# Swapping side chains on a nanobody against a Selenomonas DUF2922 protein

The target is a DUF2922 domain-containing protein from Selenomonas, or possibly one domain of it: MKTLKMVFTLEAGGNITYSLNDPKEGLTRKEVTDVMQTMLDKKAVESAGEIATAIKDAYIYDASRLELE

The starting binder is a 120-residue nanobody: QVQLQESGGGLVQAGGSLRLSCAASGSLSNVLRMGWYRQAPGKQRELVAAINFSGSPSYANSVKGRFTISRDNAANTVYLQMNSLKPEDTAVYYCNVLILNSLIRLYDYWGQGTQVTVSS

Folding the sequences together gives this model.
């Protein structure tokens, strides 16, 4: 299963991550960081009143479970 | 597409209470934030309260301790309980839903607004 992880730096130095399940195939870093910047510009990302101020990281987390036989 | 239906506004005396409701319908997967903005005549629209994807609420300093935002995920409805209302709370209150979809497109949806008038 693939999950897009969008990691932001909060004003006081902590992090917050927004996760999007089943993102479209073929996402580029530019597409993701462009939308993350728009989220910052809209002040849409916060934790308990602490606003996110920077993009920290963006990546696809892809995990599967292998059954033992 | 998302449709927002606001209710609960009206005329109230200072010190009174109102509860605003915003029911959201349509394509509501991946809601990033739901909240309330307000705009008084001659002023810019300002954020009043929001609740984000993690369930964490936030408030403008001018309403902290008086207003409470909550969300019913099953009904896709966000509420604003407004207590200890003051004349300066008089404004049109707008519901807002922010969605990030699987195509990495960000959409803002706005309600029509509901008038809140606080008399002395």
């Amino acid at each position: 299963m693939k999950t897009l992880k969008m990691v932001f730096t909060l004003e006081a130095g902590g992090n917050i991550t927004y996760s999007l399940n089943d993102p479209k195939e073929g996402l580029t870093r530019k597409e993701v960081t462009d939308v993350m910047q728009t989220m910052l510009d809209k002040k849409a990302v916060e934790s308990a009143g602490e606003i996110a101020t920077a993009i920290k990281d963006a990546y696809i987390y892809d995990a599967s479970r292998l059954e033992l036989e | 597409q998302v449709q927002l239906q606001e209710s609960g506004g009206g005329l109230v005396q200072a010190g009174g209470s109102l509860r605003l409701s915003c029911a959201a319908s349509g394509s509501l997967s991946n809601v990033l934030r739901m909240g309330w903005y307000r705009q008084a005549p001659g002023k810019q629209r300002e954020l009043v309260a929001a609740i984000n994807f993690s369930g964490s609420p936030s408030y403008a300093n001018s309403v902290k301790g008086r207003f409470t935002i909550s969300r019913d995920n099953a009904a896709n409805t966000v509420y604003l309980q407004m207590n200890s209302l003051k004349p300066e709370d008089t404004a049109v209150y707008y519901c807002n839903v922010l969605i990030l979809n699987s195509l990495i497109r960000l959409y803002d949806y706005w309600g029509q607004g509901t008038q809140v008038t606080v008399s002395s």

The site on the target combines strand residues (including Leu4, Met6, Ile16, Tyr18 and Leu20), one face of a helix (Val35, Thr38, Met39 and Lys42), a loop around Lys24 and another from Lys43 to Gly49. The nanobody's CDR3 loop lies along the helix and nearby strands, while CDR1 and CDR2 meet Tyr18 and the second loop.

All structures here, and all verdicts on binding, are computed rather than measured. Each mutant is made from and compared with the template, meaning the best design so far. Residues are numbered sequentially along each chain, not by an antibody scheme.

## Phe53 to Lys

How is binding affected by swapping Phe53 to Lys? Hardly at all, by prediction, so the template stays.

In CDR2, Phe53 rests against the target's Ile16 and Tyr18, whereas lysine only grazes Tyr18. The binder's Arg33 and Ser58 also lose hydrogen bonds. The contacts don't explain why this costs so little.

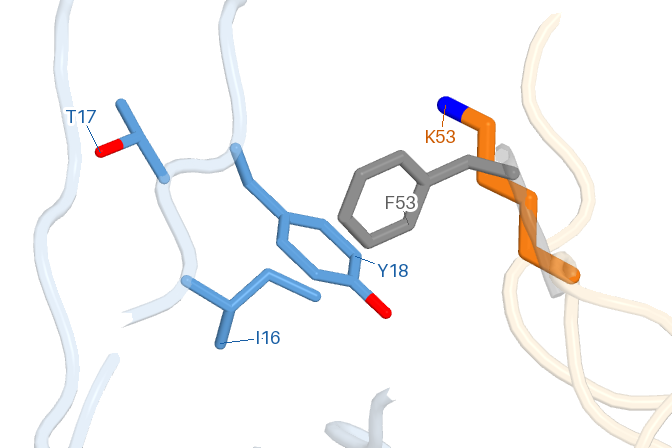
Phe53 to Lys beside target Ile16, Thr17 and Tyr18, with the old side chain gray, the new one orange and target residues blue. These views use one predicted model apiece and draw its polar contacts as dashes; the text goes by what most predictions agree on, which may be fewer bonds.

## Phe53 to Asn

Is the Phe53 to Asn mutant worth making for tighter binding? Probably not; predicted binding looks unchanged.

The small, polar asparagine gives up the ring's contacts with target Ile16 and Tyr18 and finds no steady replacement. This template seems able to manage without the ring, though Phe53 is retained.

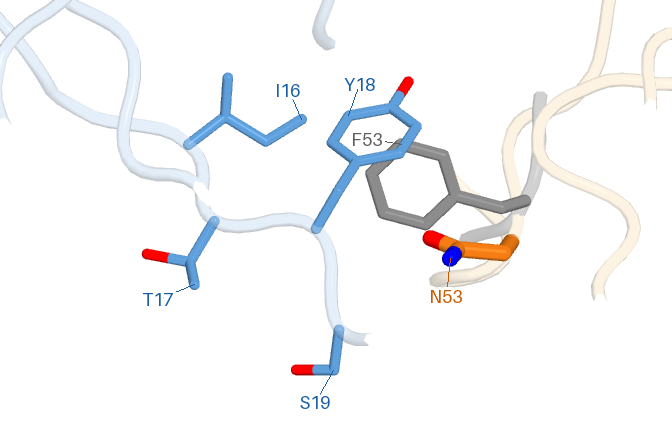
Phe53 to Asn, with target Ile16 through Ser19.

## Leu98 to Ile and Ile104 to Asp

What happens if we go with both Leu98 to Ile and Ile104 to Asp? Predicted binding gets weaker, and neither is kept.

In the template's CDR3, Leu98 touches target Lys42 and Ala44, and Ile104 nestles among target Leu4, Leu27 and Val35. The mutant cannot be placed reliably on the target. Burying a charge in that greasy pocket is the likelier culprit, but the paired swaps can't be separated.

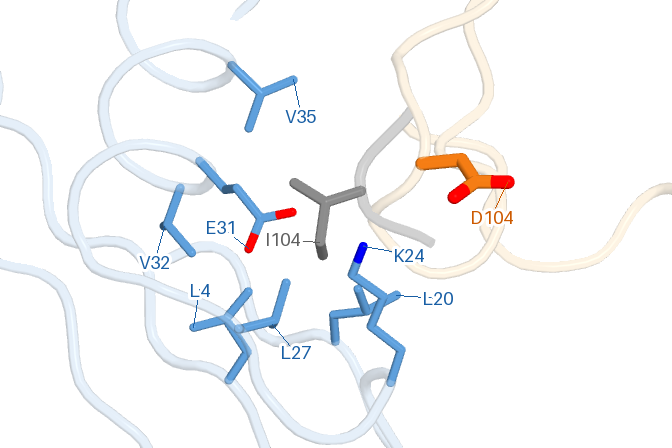
Ile104 to Asp, overlaid on the earlier design's pose, near target Leu4, Leu27 and Val35.

## Ser56 to Thr

Is Ser56 to Thr a gain or a loss? Seemingly a wash in the models, so serine stays.

This CDR2 serine hydrogen-bonds to the backbone of target Ala48. Threonine, with its extra methyl group, leans on that alanine instead, perhaps an even trade.

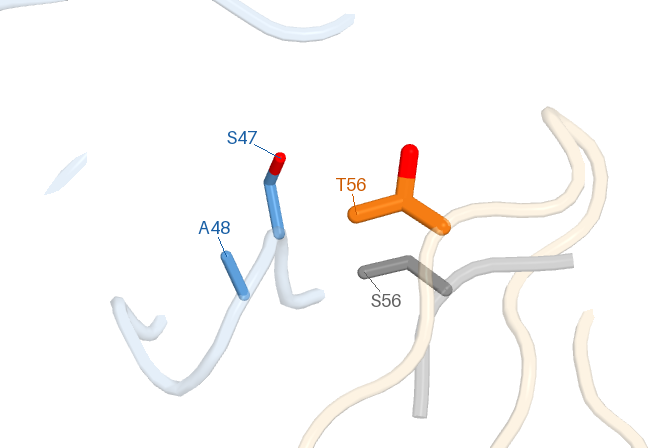
Ser56 to Thr, with target Ser47 and Ala48.

## Ser58 to Gly

Would the Ser58 to Gly mutant bind better or worse than the template? Neither; it is predicted to be about the same, and is set aside.

Removing this CDR2 side chain removes a hydrogen bond to target Glu46, leaving faint contact with that residue and Gly49. Such bonds often add little when water can stand in.

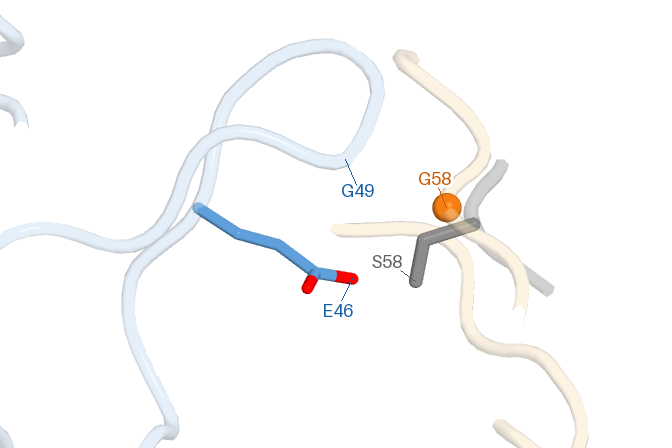
Ser58 to Gly, with target Glu46 and Gly49.

## Leu103 to Val

How does Leu103 to Val affect binding? It doesn't really, as computed, and leucine remains.

Either side chain at this CDR3 position lies against target Lys24, which suggests that leucine's extra reach is unnecessary. Elsewhere, binder Ser56 gains contact with target Ser47, while binder Arg33 parts from target Ala44.

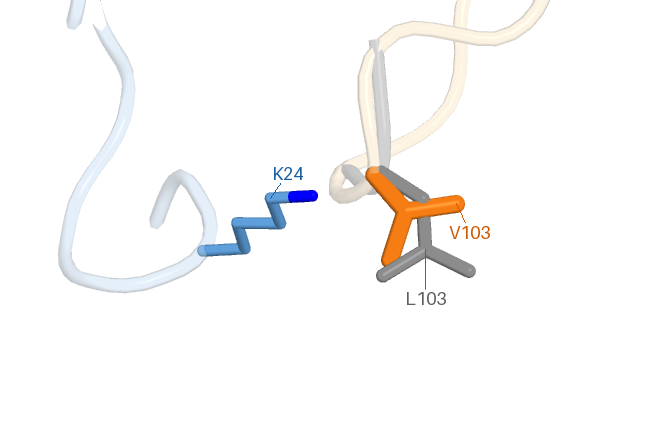
Leu103 to Val, with target Lys24.

## Asn101 to Trp

Is Asn101 to Trp worth synthesizing for a tighter grip? No, it is expected to bind worse.

Asn101 in CDR3 only brushes target Leu20, yet with tryptophan there the models find no convincing binding arrangement. So slight a contact doesn't explain the loss, and asparagine stays.

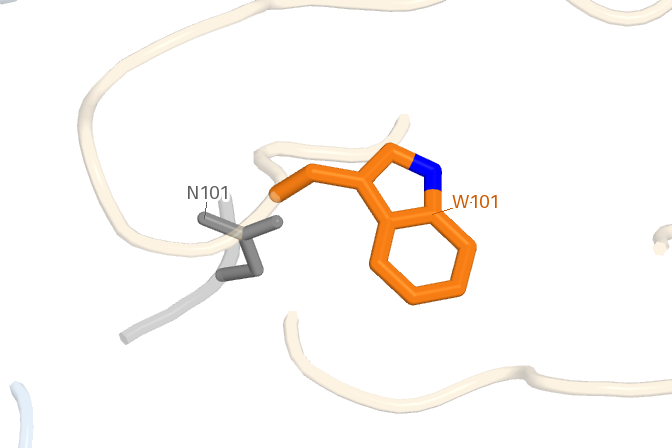
Asn101 to Trp, with no target residue close enough to draw.

## Asn101 to Val

What happens to binding with Asn101 to Val? It weakens in the prediction, so this swap is dropped too.

Valine is far smaller than tryptophan but also leaves the complex uncertain, so bulk alone is an unlikely cause. Asparagine tolerates backbone angles that most residues resist, and it may help CDR3 make its turn.

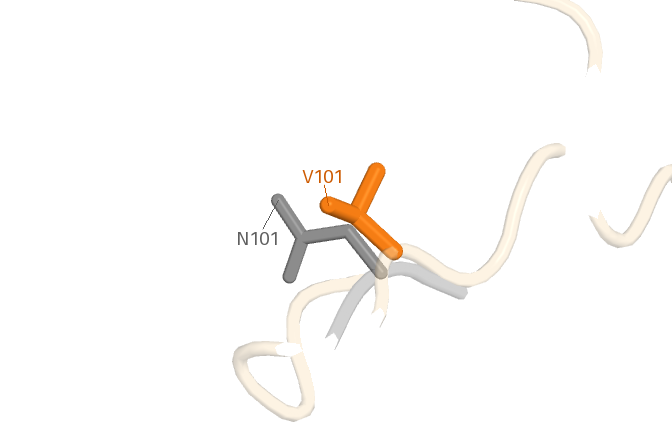
Asn101 to Val, with no target residue within drawing range.

## Ile104 to Leu

Does Ile104 to Leu count as a gain or a loss? A predicted gain, and this mutant becomes the template.

Leucine keeps the contacts with target Leu4 and Leu27 and reaches target Val32 in place of Val35. It is just as greasy as isoleucine but branches farther from the backbone, which may fit the pocket better. The gain comes despite binder Arg33 losing target Ala44 and binder Leu106 losing target Met39.

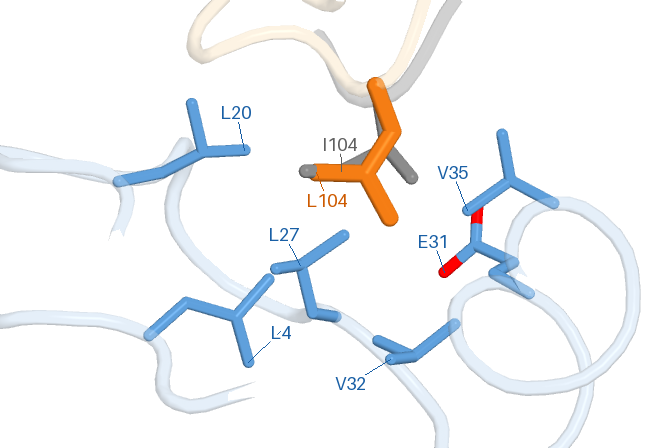
Ile104 to Leu among target Leu4, Leu27, Val32 and Val35.

## Leu106 to Val

Would Leu106 to Val bind better or worse than the new template? Worse, by prediction, so leucine stays.

Both side chains meet Thr38 and Lys42 on the target helix. Elsewhere in CDR3, however, Leu100 loses target Met6 and Met39, and Ser102 loses its backbone hydrogen bond to target Lys24. The shorter residue may shift the loop, at a cost that new contacts from binder Arg33, Asn52 and Leu98 don't repay.

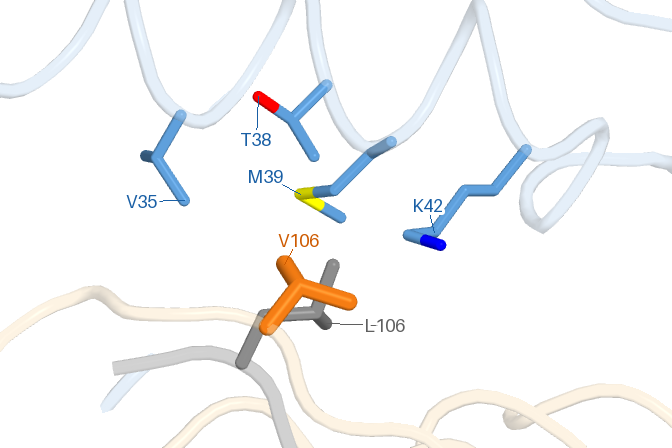
Leu106 to Val against target Val35, Thr38, Met39 and Lys42.

## Asp108 to Ser

How is binding affected by Asp108 to Ser? Negatively, the models say, and the swap is discarded.

Asp108 in CDR3 forms a salt bridge with target Lys42. Serine is shorter and uncharged and makes no lasting contact, so the missing charge pair probably accounts for the loss.

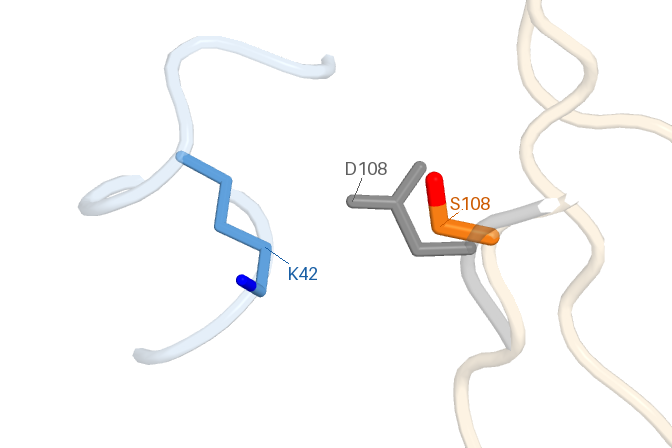
Asp108 to Ser, with target Lys42.

## Leu100 to Thr

Is Leu100 to Thr worth making if the goal is tighter binding? No, its computed binding is worse.

Leu100 in CDR3 spans target Met6, Tyr18 and Met39, while threonine reaches only Tyr18. It seems too short and polar for this hydrophobic patch, even though binder Leu106 picks up extra helix contacts. Leucine is retained.

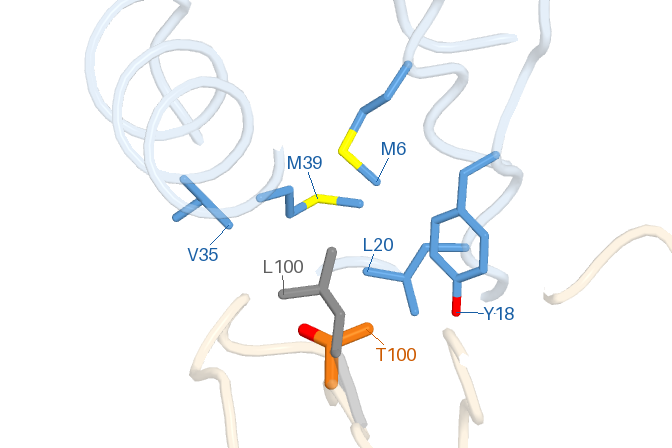
Leu100 to Thr near target Met6, Tyr18 and Met39.

## Phe53 to Asn alongside Leu104

What happens if we go with Phe53 to Asn now that the template carries Leu104? Predicted binding gets weaker, so the ring stays.

Here Phe53 covers target Ile16, Thr17 and Tyr18, and asparagine merely skims Tyr18. Binder Leu100 also loses target Tyr18 and Met39. That knock-on loss may be why a swap that was neutral in the starting design carries a cost in this one.

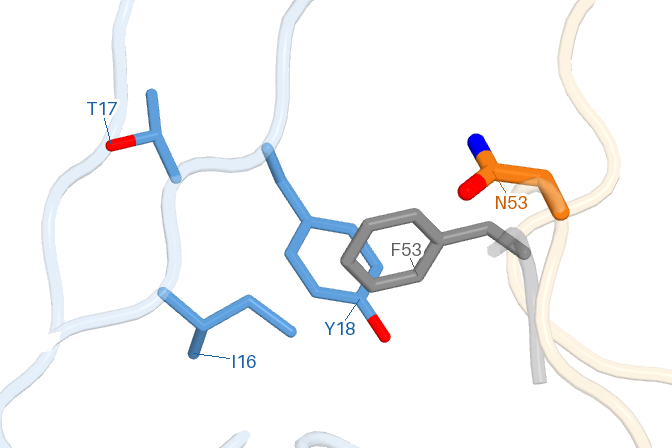
Phe53 to Asn, with target Ile16, Thr17 and Tyr18.

## Asn101 to Val alongside Leu104

Is Asn101 to Val a gain or a loss on this template? Seemingly a loss again in the models, and it is not kept.

Asparagine still makes only glancing contact with target Leu20, and valine again leaves the nanobody without a dependable placement. The repeat fits a role in shaping the loop.

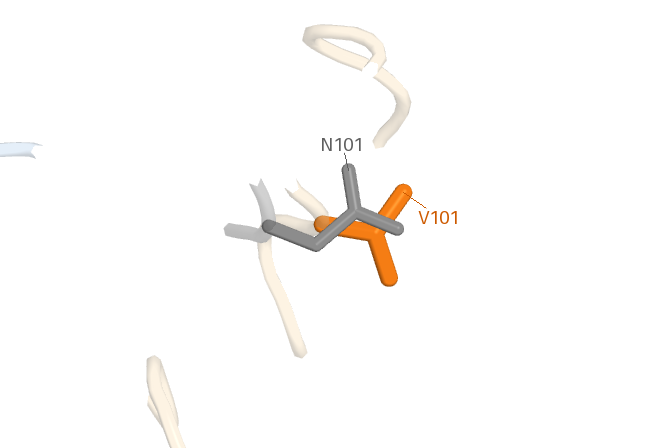
Asn101 to Val, with no target residue near enough to show.

## Ser102 to Thr

Would Ser102 to Thr bind better or worse than the template? Better, by prediction, and it is carried forward.

The backbone hydrogen bond between this CDR3 position and target Lys24 survives, and threonine adds contact with target Asp22. Its methyl group plausibly fills a little space while its branching steadies the backbone.

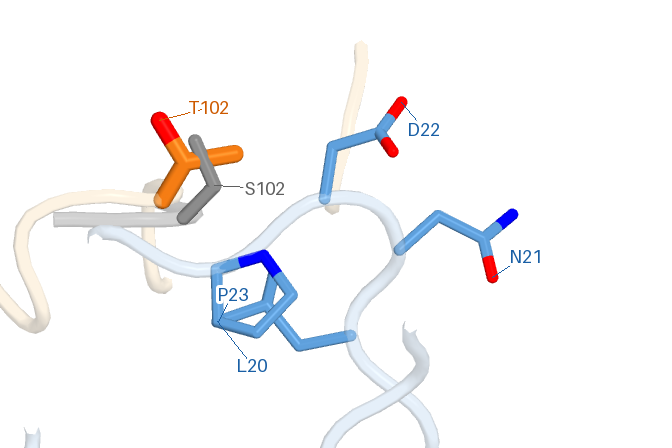
Ser102 to Thr, with target Leu20, Asn21, Asp22 and Pro23.

## Arg33 to Ile

How does Arg33 to Ile affect binding? Very negatively in the prediction, so arginine stays.

From CDR1, Arg33 donates a hydrogen bond to the backbone of target Lys43. Isoleucine's side chain cannot, and the mutant has no trustworthy fit to the target. That bond also vanished with Phe53 to Lys at little cost, so arginine's charge or length probably matters too.

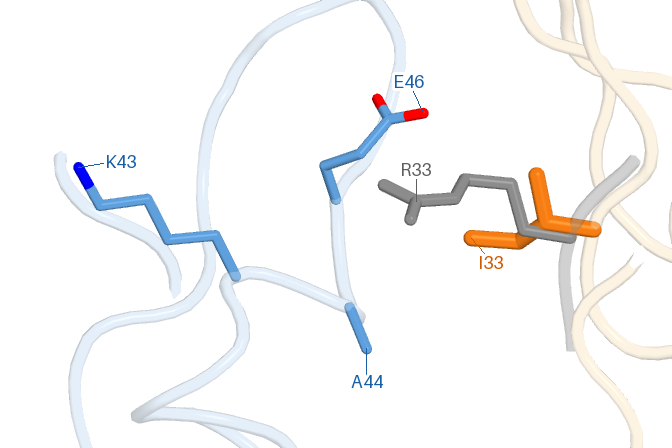
Arg33 to Ile, overlaid on the earlier design's pose, with target Lys43, Ala44 and Glu46.

## Ser54 to Asp

Is Ser54 to Asp worth synthesizing for tighter binding? Yes, likely so: the predicted gain is large, and it joins the template.

Ser54 in CDR2 has no steady partner. Aspartate settles against target Ile16 and Ser47 and hydrogen-bonds to the serine, a natural partner for a carboxylate. The binder's Arg33, Asn52 and Phe53 gain packing with target Ala44, Glu46 and Val45 respectively, although Asn52 loses its hydrogen bond to the target backbone. The new anchor seems to seat the nanobody more snugly along this loop.

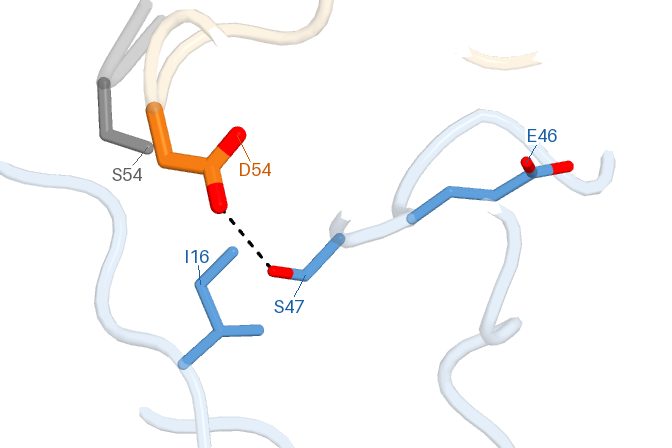
Ser54 to Asp, with target Ile16, Glu46 and Ser47.

## Leu32 to Ile and Pro57 to Leu

What happens with Leu32 to Ile and Pro57 to Leu together? Predicted binding improves, and both enter the template.

In CDR1, Ile32 keeps leucine's contacts with target Tyr18 and Met39. In CDR2, Leu57 is as marginal to target Ala48 and Gly49 as proline is. Farther off, binder Leu106 trades target Lys42 for Val35 and Thr38, and binder Leu100 loses target Met39. These shifts don't clearly explain the gain, and neither swap can claim it alone.

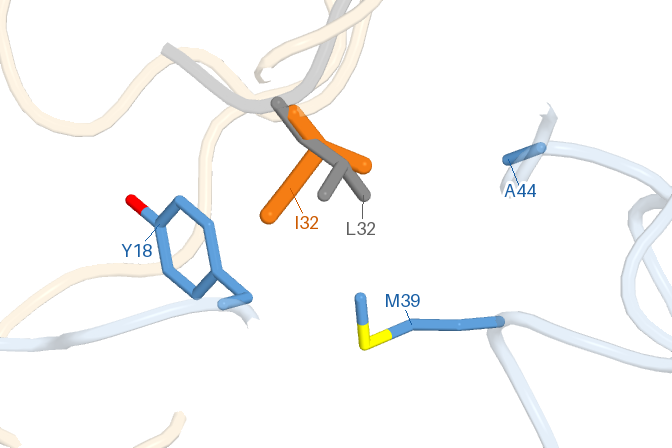
Leu32 to Ile, with target Tyr18, Met39 and Ala44.

## Leu100 to Trp

Is Leu100 to Trp a gain or a loss? A large predicted loss, so the template stands.

Leu100 now touches target Met6, Tyr18 and Val35. Tryptophan keeps the first two and exchanges Val35 for target Leu20 and Met39. Meanwhile, binder Asn30 loses its backbone hydrogen bond to target Tyr18, and binder Phe53 lifts off target Ile16 and Thr17. The big ring may wedge the neighboring loops away from the strand.

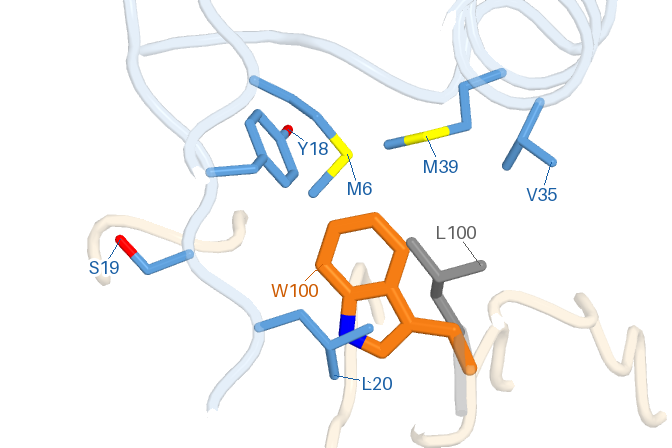
Leu100 to Trp among target Met6, Tyr18, Leu20, Val35 and Met39.

## What this target wants from a binder

The best design overall carries Leu32 to Ile, Ser54 to Asp, Pro57 to Leu, Ser102 to Thr and Ile104 to Leu. It is predicted to bind far better than the start, with a confidently modelled interface.

Its sequence is: QVQLQESGGGLVQAGGSLRLSCAASGSLSNVIRMGWYRQAPGKQRELVAAINFDGSLSYANSVKGRFTISRDNAANTVYLQMNSLKPEDTAVYYCNVLILNTLLRLYDYWGQGTQVTVSS

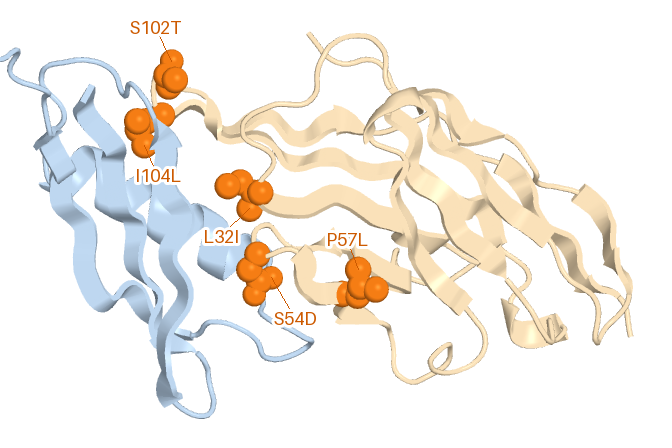
The final complex, with the target pale blue, the binder pale orange and side chains that differ from the start as orange spheres.

In CDR3, the predictions favor medium-sized hydrophobic side chains. Leucine suits position 100 against target Met6 and Tyr18, position 104 in the pocket by target Leu4 and Leu27, and position 106 along the helix. Around them, Thr102 pairs with the backbone of target Lys24, and Asp108 offers a negative charge to target Lys42.

In CDR1 and CDR2, they favor hydrophobic cover for target Tyr18, supplied by Ile32 and Phe53, and polar partners for the target's Lys43 to Gly49 loop, above all Arg33 and Asp54. Binder positions 56, 58 and 103 tolerate the modest swaps tried.

The predictions argue against a much larger or a smaller, polar residue at binder position 100, shortening Leu106, removing the charge of Arg33 or Asp108, and probably putting a charge at 104. They also favor leaving the binder's Asn101 alone, however little of the target it touches.